# Redesigning a nanobody against ribonuclease P protein component 4

The target is protein component 4 from Methanolacinia, part of ribonuclease P, the enzyme that trims precursor transfer RNAs.

Target sequence: MAPRRNKNTERKIAEERIERLFEAAHTVYEKDPSLSGRYVILAIKIAMKYRVKIPDRYRHSYCRKCFSFFSPGNNTRTRINSGKVTLTCTNCGYIRRYPIKERR

Starting nanobody: QVQLVESGGGLVQAGGSLRLSCAASGSVSSDDVMGWYRQAPGKQRELVAAIFPGGVTYYADSVKGRFTISRDNAKNTVYLQMNSLKPGDTAVYYCNLNSFGINTDDEYWGQGTQVTVSS

This is the structural model for those sequences.
């Protein structure tokens, strides 16, 4: 019987795959935006399958409705009014509103 | 706080069909991802199907073409139509709700409903 991976090893591998997929989504976006979005969807599917977390730094990097990777100025519209940011995904029309936060 | 209640499980012969329902109550949002996991005795809980905001779906390879997930946002209810059932589909099926925001601690589970497929 070949050695079996334990649960912690499978989760660590899944975390590494998620990181690489978001990196790939960023890298490929200019050449192939559709493939970029498919990488985002695959990363989320891996997170669900292996019960691991999407890293916080990707919080606003994709549309939560259609899962397009966000490239500012290309597939997002940003409007600021009354201290709030309105972000629109121009691919599917999804709208997200959040307060303005200064920070890194 | 969210409460999830599953129904629709039971005993069915191979080739048969069942429809599972999961009603969510409390602080639910149409932006939450809902889905079904299953766990057979002695095995790990596995993802079966999920439905994302906007209607994107996921299916495990073992159930593609046989199972269909759907969601009624007005009732905060998710359904799993299971057709062409096989003995290998025997498991406790658990409803799951997850925001998939920054904090995955906002995850909720139902108590589970048994599905038994006899040959």

The site spans a target helix carrying Ile44, Lys45 and Met48, and loops carrying Arg51, Lys53, Arg64 and Phe67, so it mixes greasy side chains with positive charges. The nanobody meets it with its framework and three binding loops, CDR1, CDR2 and CDR3.

No experiment backs these structures or outcomes; all are computed. Each round alters the working design, the best so far, and is compared with it. Numbering is sequential along each chain, not an antibody scheme, and residues are the binder's unless marked as the target's.

## Round 1: Gly54 to Tyr, Phe100 to Leu, Asn103 to Asp, Thr104 to Asp

Do these substitutions favour or disfavour complex formation?

Prediction: Disfavoured.

In CDR3, Phe100 lies against target Met48 and Thr104 against target Lys53, while Asn103 has no steady partner. Gly54 in CDR2 grazes target Lys65. The variant cannot be placed reliably, leaving the cause unclear.

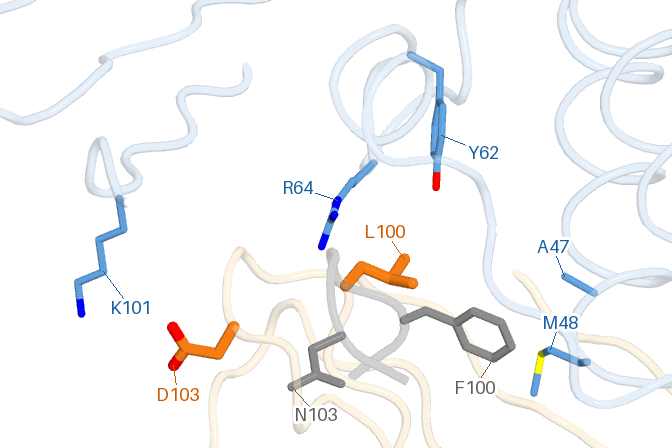
Phe100 to Leu and Asn103 to Asp near target Met48 and Arg64, with old side chains gray, new ones orange and target residues blue. Only one of the repeated predictions is pictured each time, with dashes for its possible hydrogen bonds; the text counts only contacts that most of the models share.

## Round 2: Asn98 to Tyr

Might this change make the nanobody a weaker binder?

Prediction: Yes, weaker.

Asn98 in CDR3 has no lasting target contact, yet tyrosine leaves the binding position uncertain. Lost contacts cannot explain this; perhaps the ring crowds the interface or reshapes the loop.

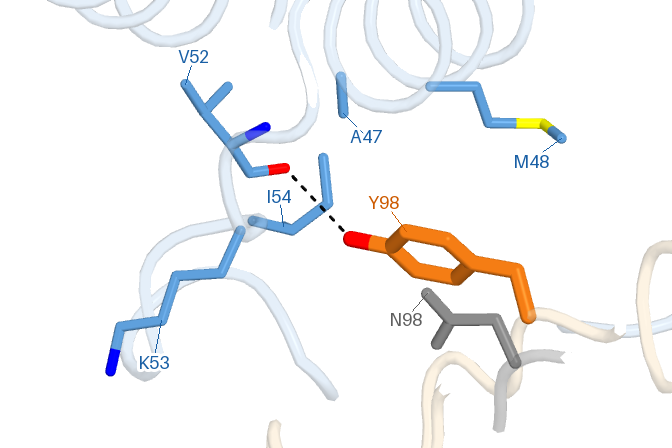
Asn98 to Tyr with target Ala47, Met48 and Ile54.

## Round 3: Asp31 to Asn, Gly54 to Ser, Tyr58 to Arg, Ile102 to Leu

Is this variant a poorer binder than the working design?

Prediction: Yes, poorer.

Tyr58 in CDR2 rests on target Lys45, and the other three make only glancing contacts. No dependable arrangement emerges afterwards. Removing an acid from CDR1 and adding arginine may both suit this positive surface badly.

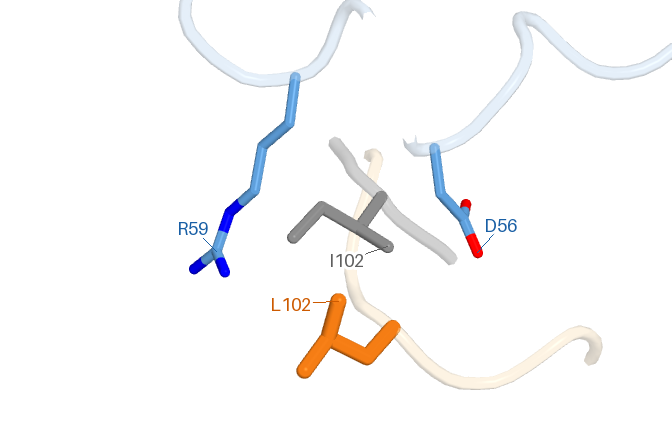
Ile102 to Leu, overlaid on the earlier pose, with target Asp56 and Arg59.

## Round 4: Asp31 to Leu, Gly54 to Val, Tyr58 to Pro, Glu107 to Leu

What do these substitutions do to complex formation?

Prediction: It is strongly disfavoured.

Glu107 in CDR3 forms a salt bridge, a pairing of opposite charges, with target Arg51. Leucine cannot do that, and proline at 58 may distort the backbone. With no trustworthy model of the complex, neither can be singled out.

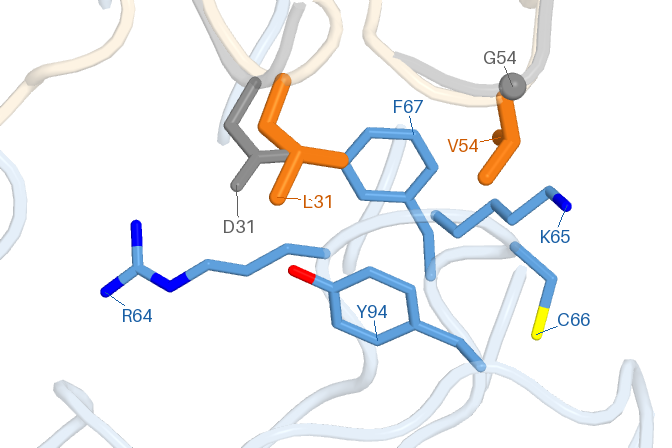
Asp31 to Leu and Gly54 to Val, overlaid on the earlier pose, with target Arg64, Lys65 and Tyr94.

## Round 5: Ala50 to Arg, Gly54 to Leu, Glu107 to Pro

How does this variant compare with the working design?

Prediction: It binds far worse.

Little Ala50 in CDR2 sits against target Met48, probably a poor place for a long, charged arginine. The acid that pairs with target Arg51 is also gone, and the variant finds no convincing fit.

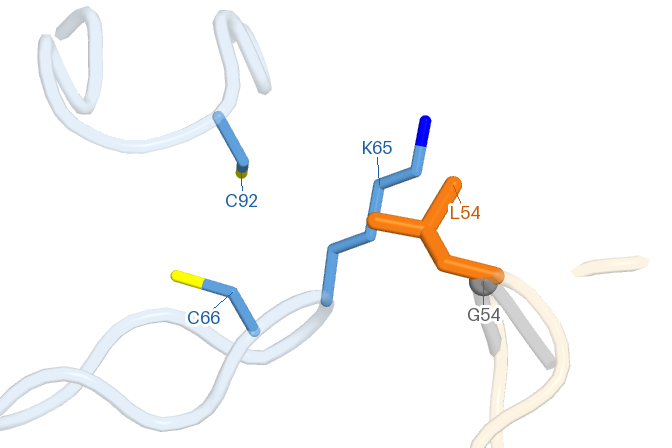
Gly54 to Leu, overlaid on the earlier pose, with target Lys65, Cys66 and Cys92.

## Round 6: Val33 to Ile, Phe52 to Met, Gly54 to Arg, Ile102 to Phe

Do these substitutions strengthen the hold on the target?

Prediction: Yes, binding strengthens.

In CDR1, Ile33 keeps valine's contact with target Met48. Flexible Met52 retains target Ile44 and Phe67 and adds target Lys45 and Met48. Arg54 lies along target Lys65 and Cys66, which glycine hardly reached. Where Ile102 only brushed the surface, Phe102 settles against target Arg96 and Tyr98, good partners for a flat ring.

Asp32 also gains a salt bridge to target Arg64. Broader packing plausibly explains the gain, though no substitution is tested alone. All four enter the working design.

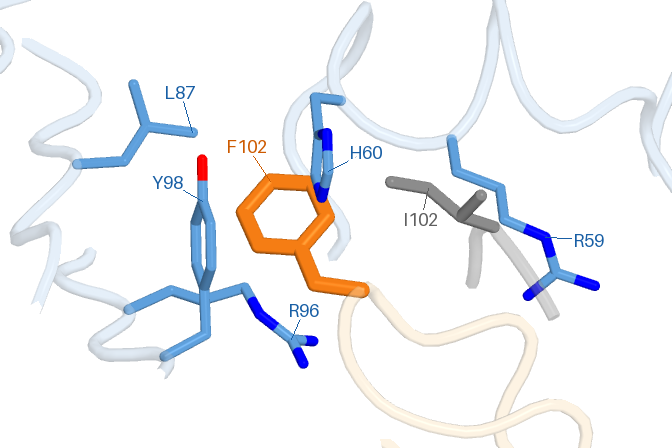
Ile102 to Phe, with the old binder overlaid on the new pose, near target Arg96 and Tyr98.

## Round 7: Ile33 to Glu, Tyr58 to Trp, Gly101 to Gln

Is complex formation favoured or disfavoured here?

Prediction: Strongly disfavoured.

Glutamate puts a charge where Ile33 covers greasy target Met48, and tryptophan adds bulk by target Lys45. Gly101 hydrogen-bonds through its backbone to target Arg59, perhaps in a shape glutamine resists. The variant's placement is unresolved.

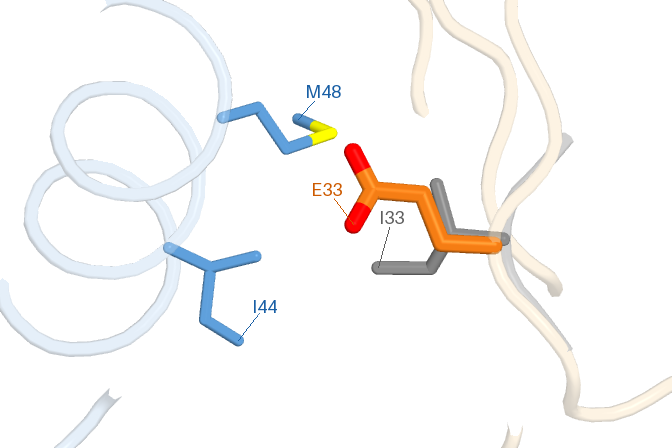
Ile33 to Glu, overlaid on the earlier pose, with target Ile44 and Met48.

## Round 8: Phe100 to Leu, Asn103 to Pro, Glu107 to Pro

Would these changes make a weaker binder?

Prediction: Yes, much weaker.

Phe100 touches target Ala47, Met48 and Ile54, whereas Leu100 reaches only target Ile44. Pro103 skims target Arg59. Pro107 loses the salt bridge to target Arg51, which now has framework Arg45, a like charge, nearby. Asp31 and Asp32 also let go of target Arg64. Two prolines may have bent CDR3 out of shape.

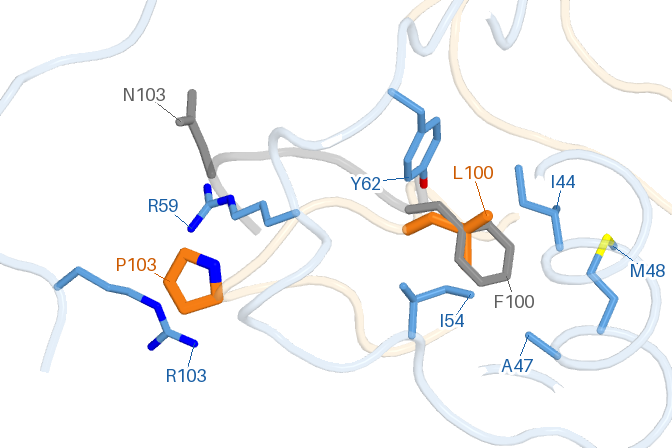
Phe100 to Leu and Asn103 to Pro with target Ile44, Met48 and Arg59.

## Round 9: Ile33 to Leu, Val56 to Arg, Phe102 to Val, Asn103 to Gly

Is this a poorer binder than the working design?

Prediction: Yes, far poorer.

Val56 in CDR2 contacts target Ile41, an unpromising neighbour for arginine. Valine at 102 lacks the ring that covers target Arg96 and Tyr98. Either could matter, but the modelled complex is too uncertain to say.

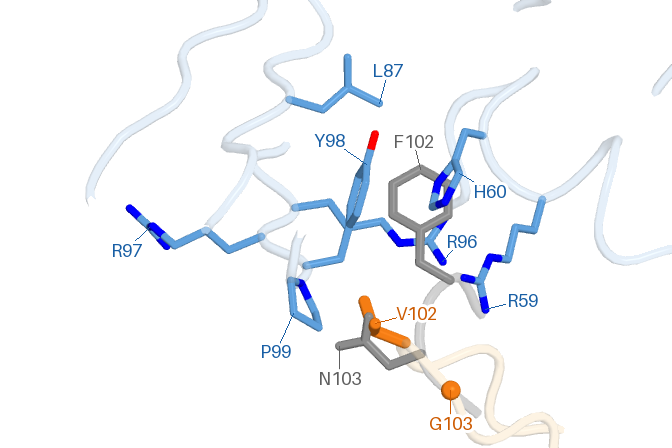
Phe102 to Val and Asn103 to Gly with target Arg59, Arg96 and Tyr98.

## Round 10: Ala50 to Met, Arg54 to His, Val56 to Trp, Asn103 to Ile

What outcome should we expect for complex formation?

Prediction: It is heavily disfavoured.

Ala50 and Val56 fit against target Met48 and Ile41, so larger replacements may overfill those spaces. Histidine also lacks arginine's reach along target Lys65 and Cys66. No clear binding position remains.

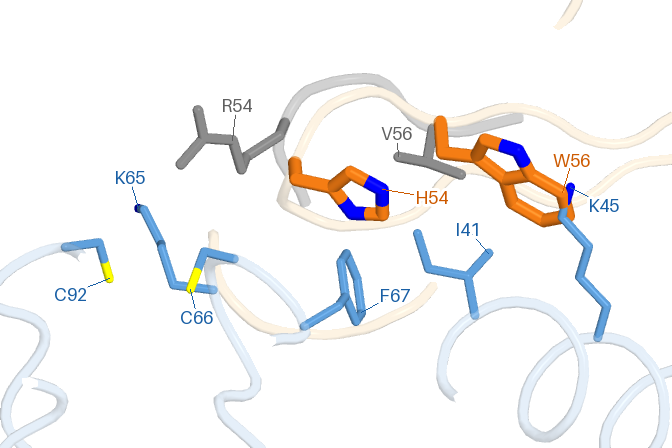
Arg54 to His and Val56 to Trp, overlaid on the earlier pose, with target Ile41, Lys65 and Cys66.

## Round 11: Pro53 to Met, Phe102 to Val, Asp105 to Asn

After these substitutions, how does binding compare?

Prediction: It is much worse.

Pro53 in CDR2 nestles against target Lys65 and Phe67, and Asp105 in CDR3 forms a salt bridge with target Lys53. The variant gives up that charge along with the ring at 102, both plausible costs, and has no reliable placement.

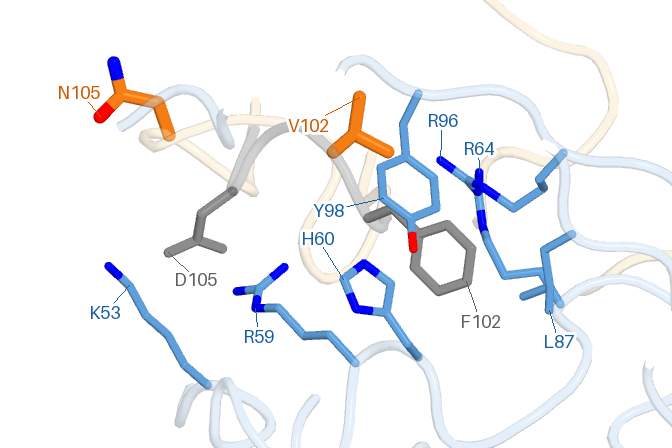
Phe102 to Val and Asp105 to Asn, overlaid on the earlier pose, with target Lys53, Arg96 and Tyr98.

## Round 12: Asp105 to Gly

Does glycine here strengthen the nanobody's grip?

Prediction: No, binding gets far weaker.

This substitution alone leaves the complex poorly defined. Glycine can neither touch nor pair with target Lys53 as aspartate does, and may loosen CDR3. Together with round 11, this suggests that the acid matters.

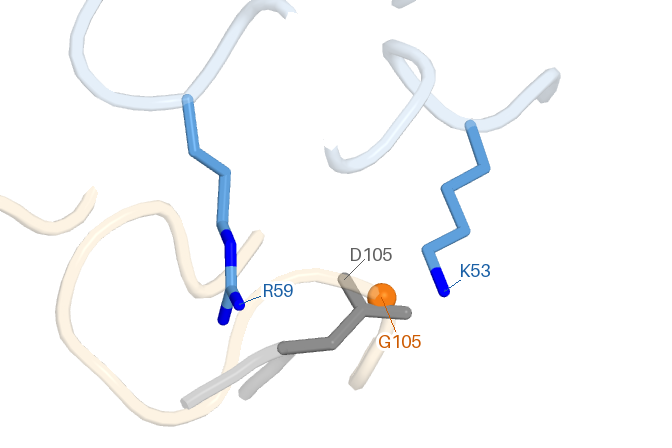
Asp105 to Gly with target Lys53 and Arg59.

## Round 13: Asp31 to Trp, Met52 to Arg, Val56 to Trp, Ser99 to Trp

Does this set favour or disfavour the complex?

Prediction: It strongly disfavours it.

Asp31 now pairs with target Lys65 and hydrogen-bonds to target Tyr94, while Ser99 in CDR3 makes a backbone bond to target Arg64. Three tryptophans probably crowd the interface, and Arg52 brings charge toward greasy target Ile44 and Phe67. No credible fit is found.

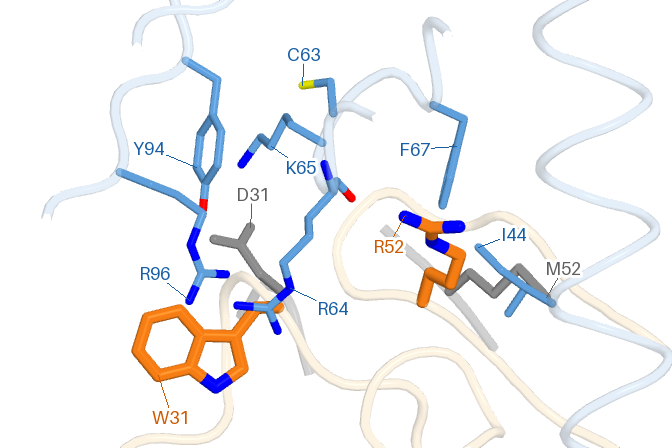
Met52 to Arg and Asp31 to Trp, overlaid on the earlier pose, with target Ile44, Phe67 and Tyr94.

## Round 14: Asp32 to Trp, Thr57 to Trp, Ser99 to Tyr

Might these changes weaken binding?

Prediction: Yes, greatly.

Asp32 and Ser99 both engage target Arg64, while Thr57 in CDR2 just grazes target Lys45. Large rings remove the Asp32 charge and may obstruct the backbone bond at 99, though the variant's position is too doubtful to confirm this.

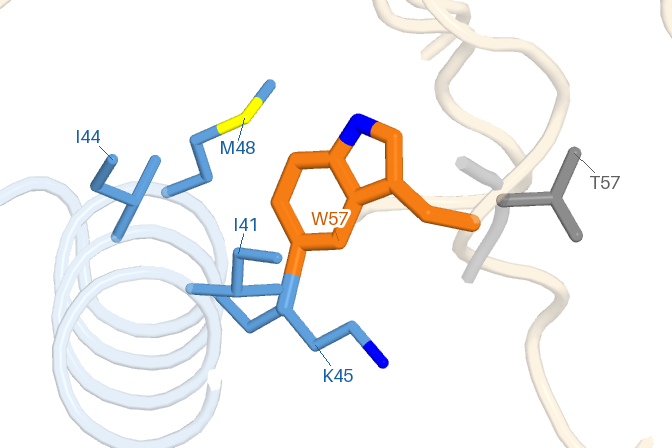
Thr57 to Trp with target Ile41, Ile44, Lys45 and Met48.

## Round 15: Tyr58 to Asp

Is this variant a poorer binder than the working design?

Prediction: No, it is a better one.

Aspartate rests against target Lys45 just as tyrosine did. No salt bridge appears, but a small acid plausibly suits these positive surroundings, consistent with the losses in variants carrying arginine, proline or tryptophan here. Framework Gln44 gains a hydrogen bond to target Lys7, while backbone bonds from Asp31 and Gly101 lapse. Asp58 is carried forward.

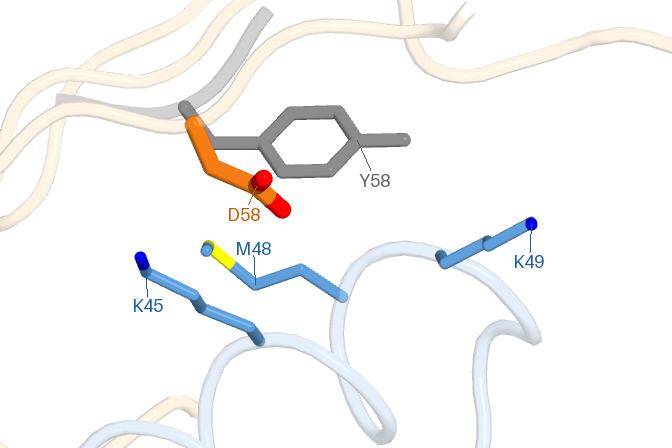
Tyr58 to Asp with target Lys45, Met48 and Lys49.

## Round 16: Asp58 to Tyr, Phe100 to Leu, Asn103 to Asp

What happens to complex formation with these substitutions?

Prediction: It is disfavoured.

Restored Tyr58 leaves target Lys45 and only brushes target Lys49. Phe100 had been resting on target Arg64; Leu100 scarcely meets target Ile44 and Met48. Asp103 gains a salt bridge to target Arg96, but framework Tyr37 loses its hydrogen bond to target Arg51. Undoing round 15 probably contributes.

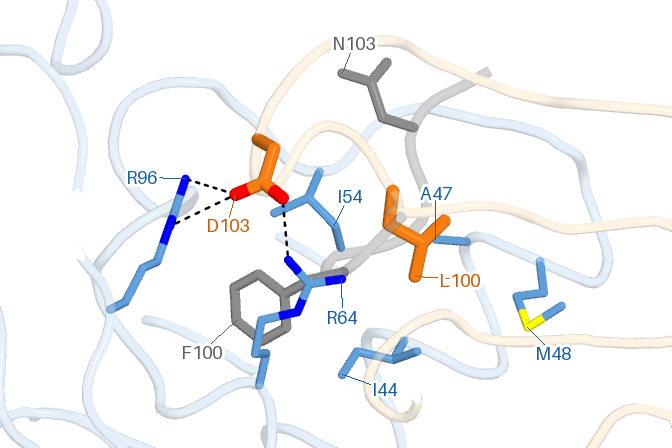
Phe100 to Leu and Asn103 to Asp, with the old binder overlaid on the new pose, near target Ile44, Met48 and Arg96.

## Round 17: Asn103 to Asp

With this substitution alone, how does binding compare?

Prediction: It is comparable.

Both side chains only skim the target, around its Arg59, and the previous round's salt bridge does not recur. Added negative charge seems to achieve little without a firm partner. The working design keeps Asn103.

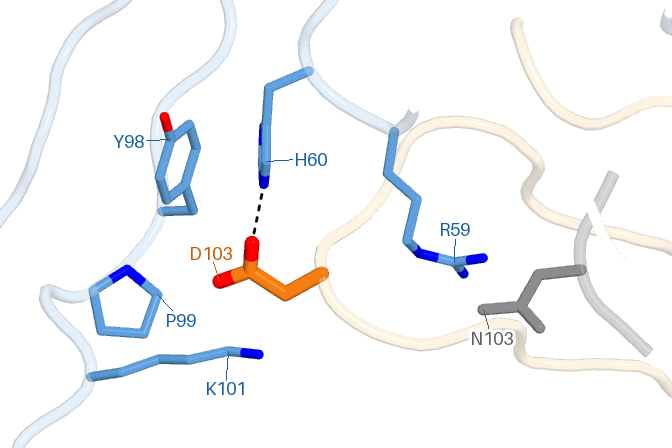
Asn103 to Asp, with the old binder overlaid on the new pose, near target Arg59, Tyr98 and Pro99.

## Round 18: Pro53 to Leu, Phe100 to Leu, Thr104 to Asp

Do these substitutions tighten the hold on the target?

Prediction: Yes, binding strengthens.

Where Phe100 lay on target Arg64, Leu100 tucks among target Ile44, Ala47, Met48 and Ile54, with a backbone hydrogen bond to the last. Thr104 hardly reached target Arg51, but Asp104 forms salt bridges with target Arg59 and Lys101. Leu53 keeps proline's contact with target Lys65, though not target Phe67, and Asp31 gains a salt bridge to target Arg64.

Leu100 appeared in three losing variants and Asp104 in one, so their value probably depends on the surrounding sequence. All three substitutions join the working design.

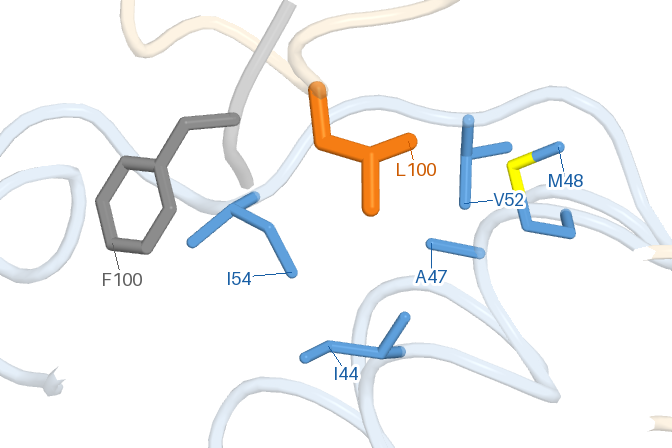
Phe100 to Leu, with the old binder overlaid on the new pose, among target Ile44, Ala47, Met48 and Ile54.

## Round 19: Asp104 to Asn

Is complex formation favoured or disfavoured by this substitution?

Prediction: Neither; it is about the same.

Asparagine trades the salt bridges for a hydrogen bond to target Arg59 and packing against target Lys101, while Asp106 loses its pairing with target Lys53. A neutral polar group apparently suffices at 104. Asp104 stays.

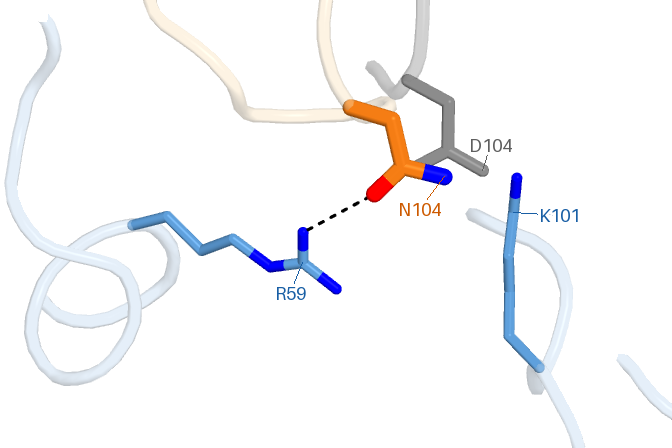
Asp104 to Asn with target Arg59 and Lys101.

## What the target wants from a binder

The best design is that of round 18, predicted to bind far better than the start. It carries Ile33, Met52, Leu53, Arg54, Asp58, Leu100, Phe102 and Asp104.

Final sequence: QVQLVESGGGLVQAGGSLRLSCAASGSVSSDDIMGWYRQAPGKQRELVAAIMLRGVTDYADSVKGRFTISRDNAKNTVYLQMNSLKPGDTAVYYCNLNSLGFNDDDEYWGQGTQVTVSS

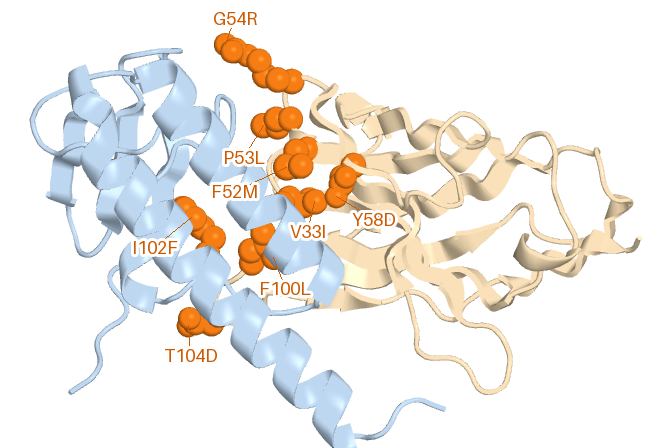
The whole final complex, target pale blue and binder pale orange, with side chains that differ from the start as orange spheres.

The predictions favor a hydrophobic centre. Ile33, Met52 and Leu100 cover the patch around target Ile44 and Met48, supported by framework Tyr37 and Leu47. They also favor a ring at 102 against target Arg96 and Tyr98, and long side chains at 53 and 54 along target Lys65, although these arrived only in combinations.

Around that centre, they favor acids facing positive residues: Asp31 and Asp32 at target Arg64, Asp58 at target Lys45, and Glu107 at target Arg51. Asp105 and Asp106 are worth keeping, since removing the first was costly and the second pairs with target Lys53 in the final model. Positions 103 and 104 accept either aspartate or asparagine.

The predictions argue against tyrosine at 98 and glycine at 105. Less directly, from combined substitutions, they discourage charges at 33, 50, 52 and 56, bulky rings at 31, 32, 56 and 99, and prolines in CDR3.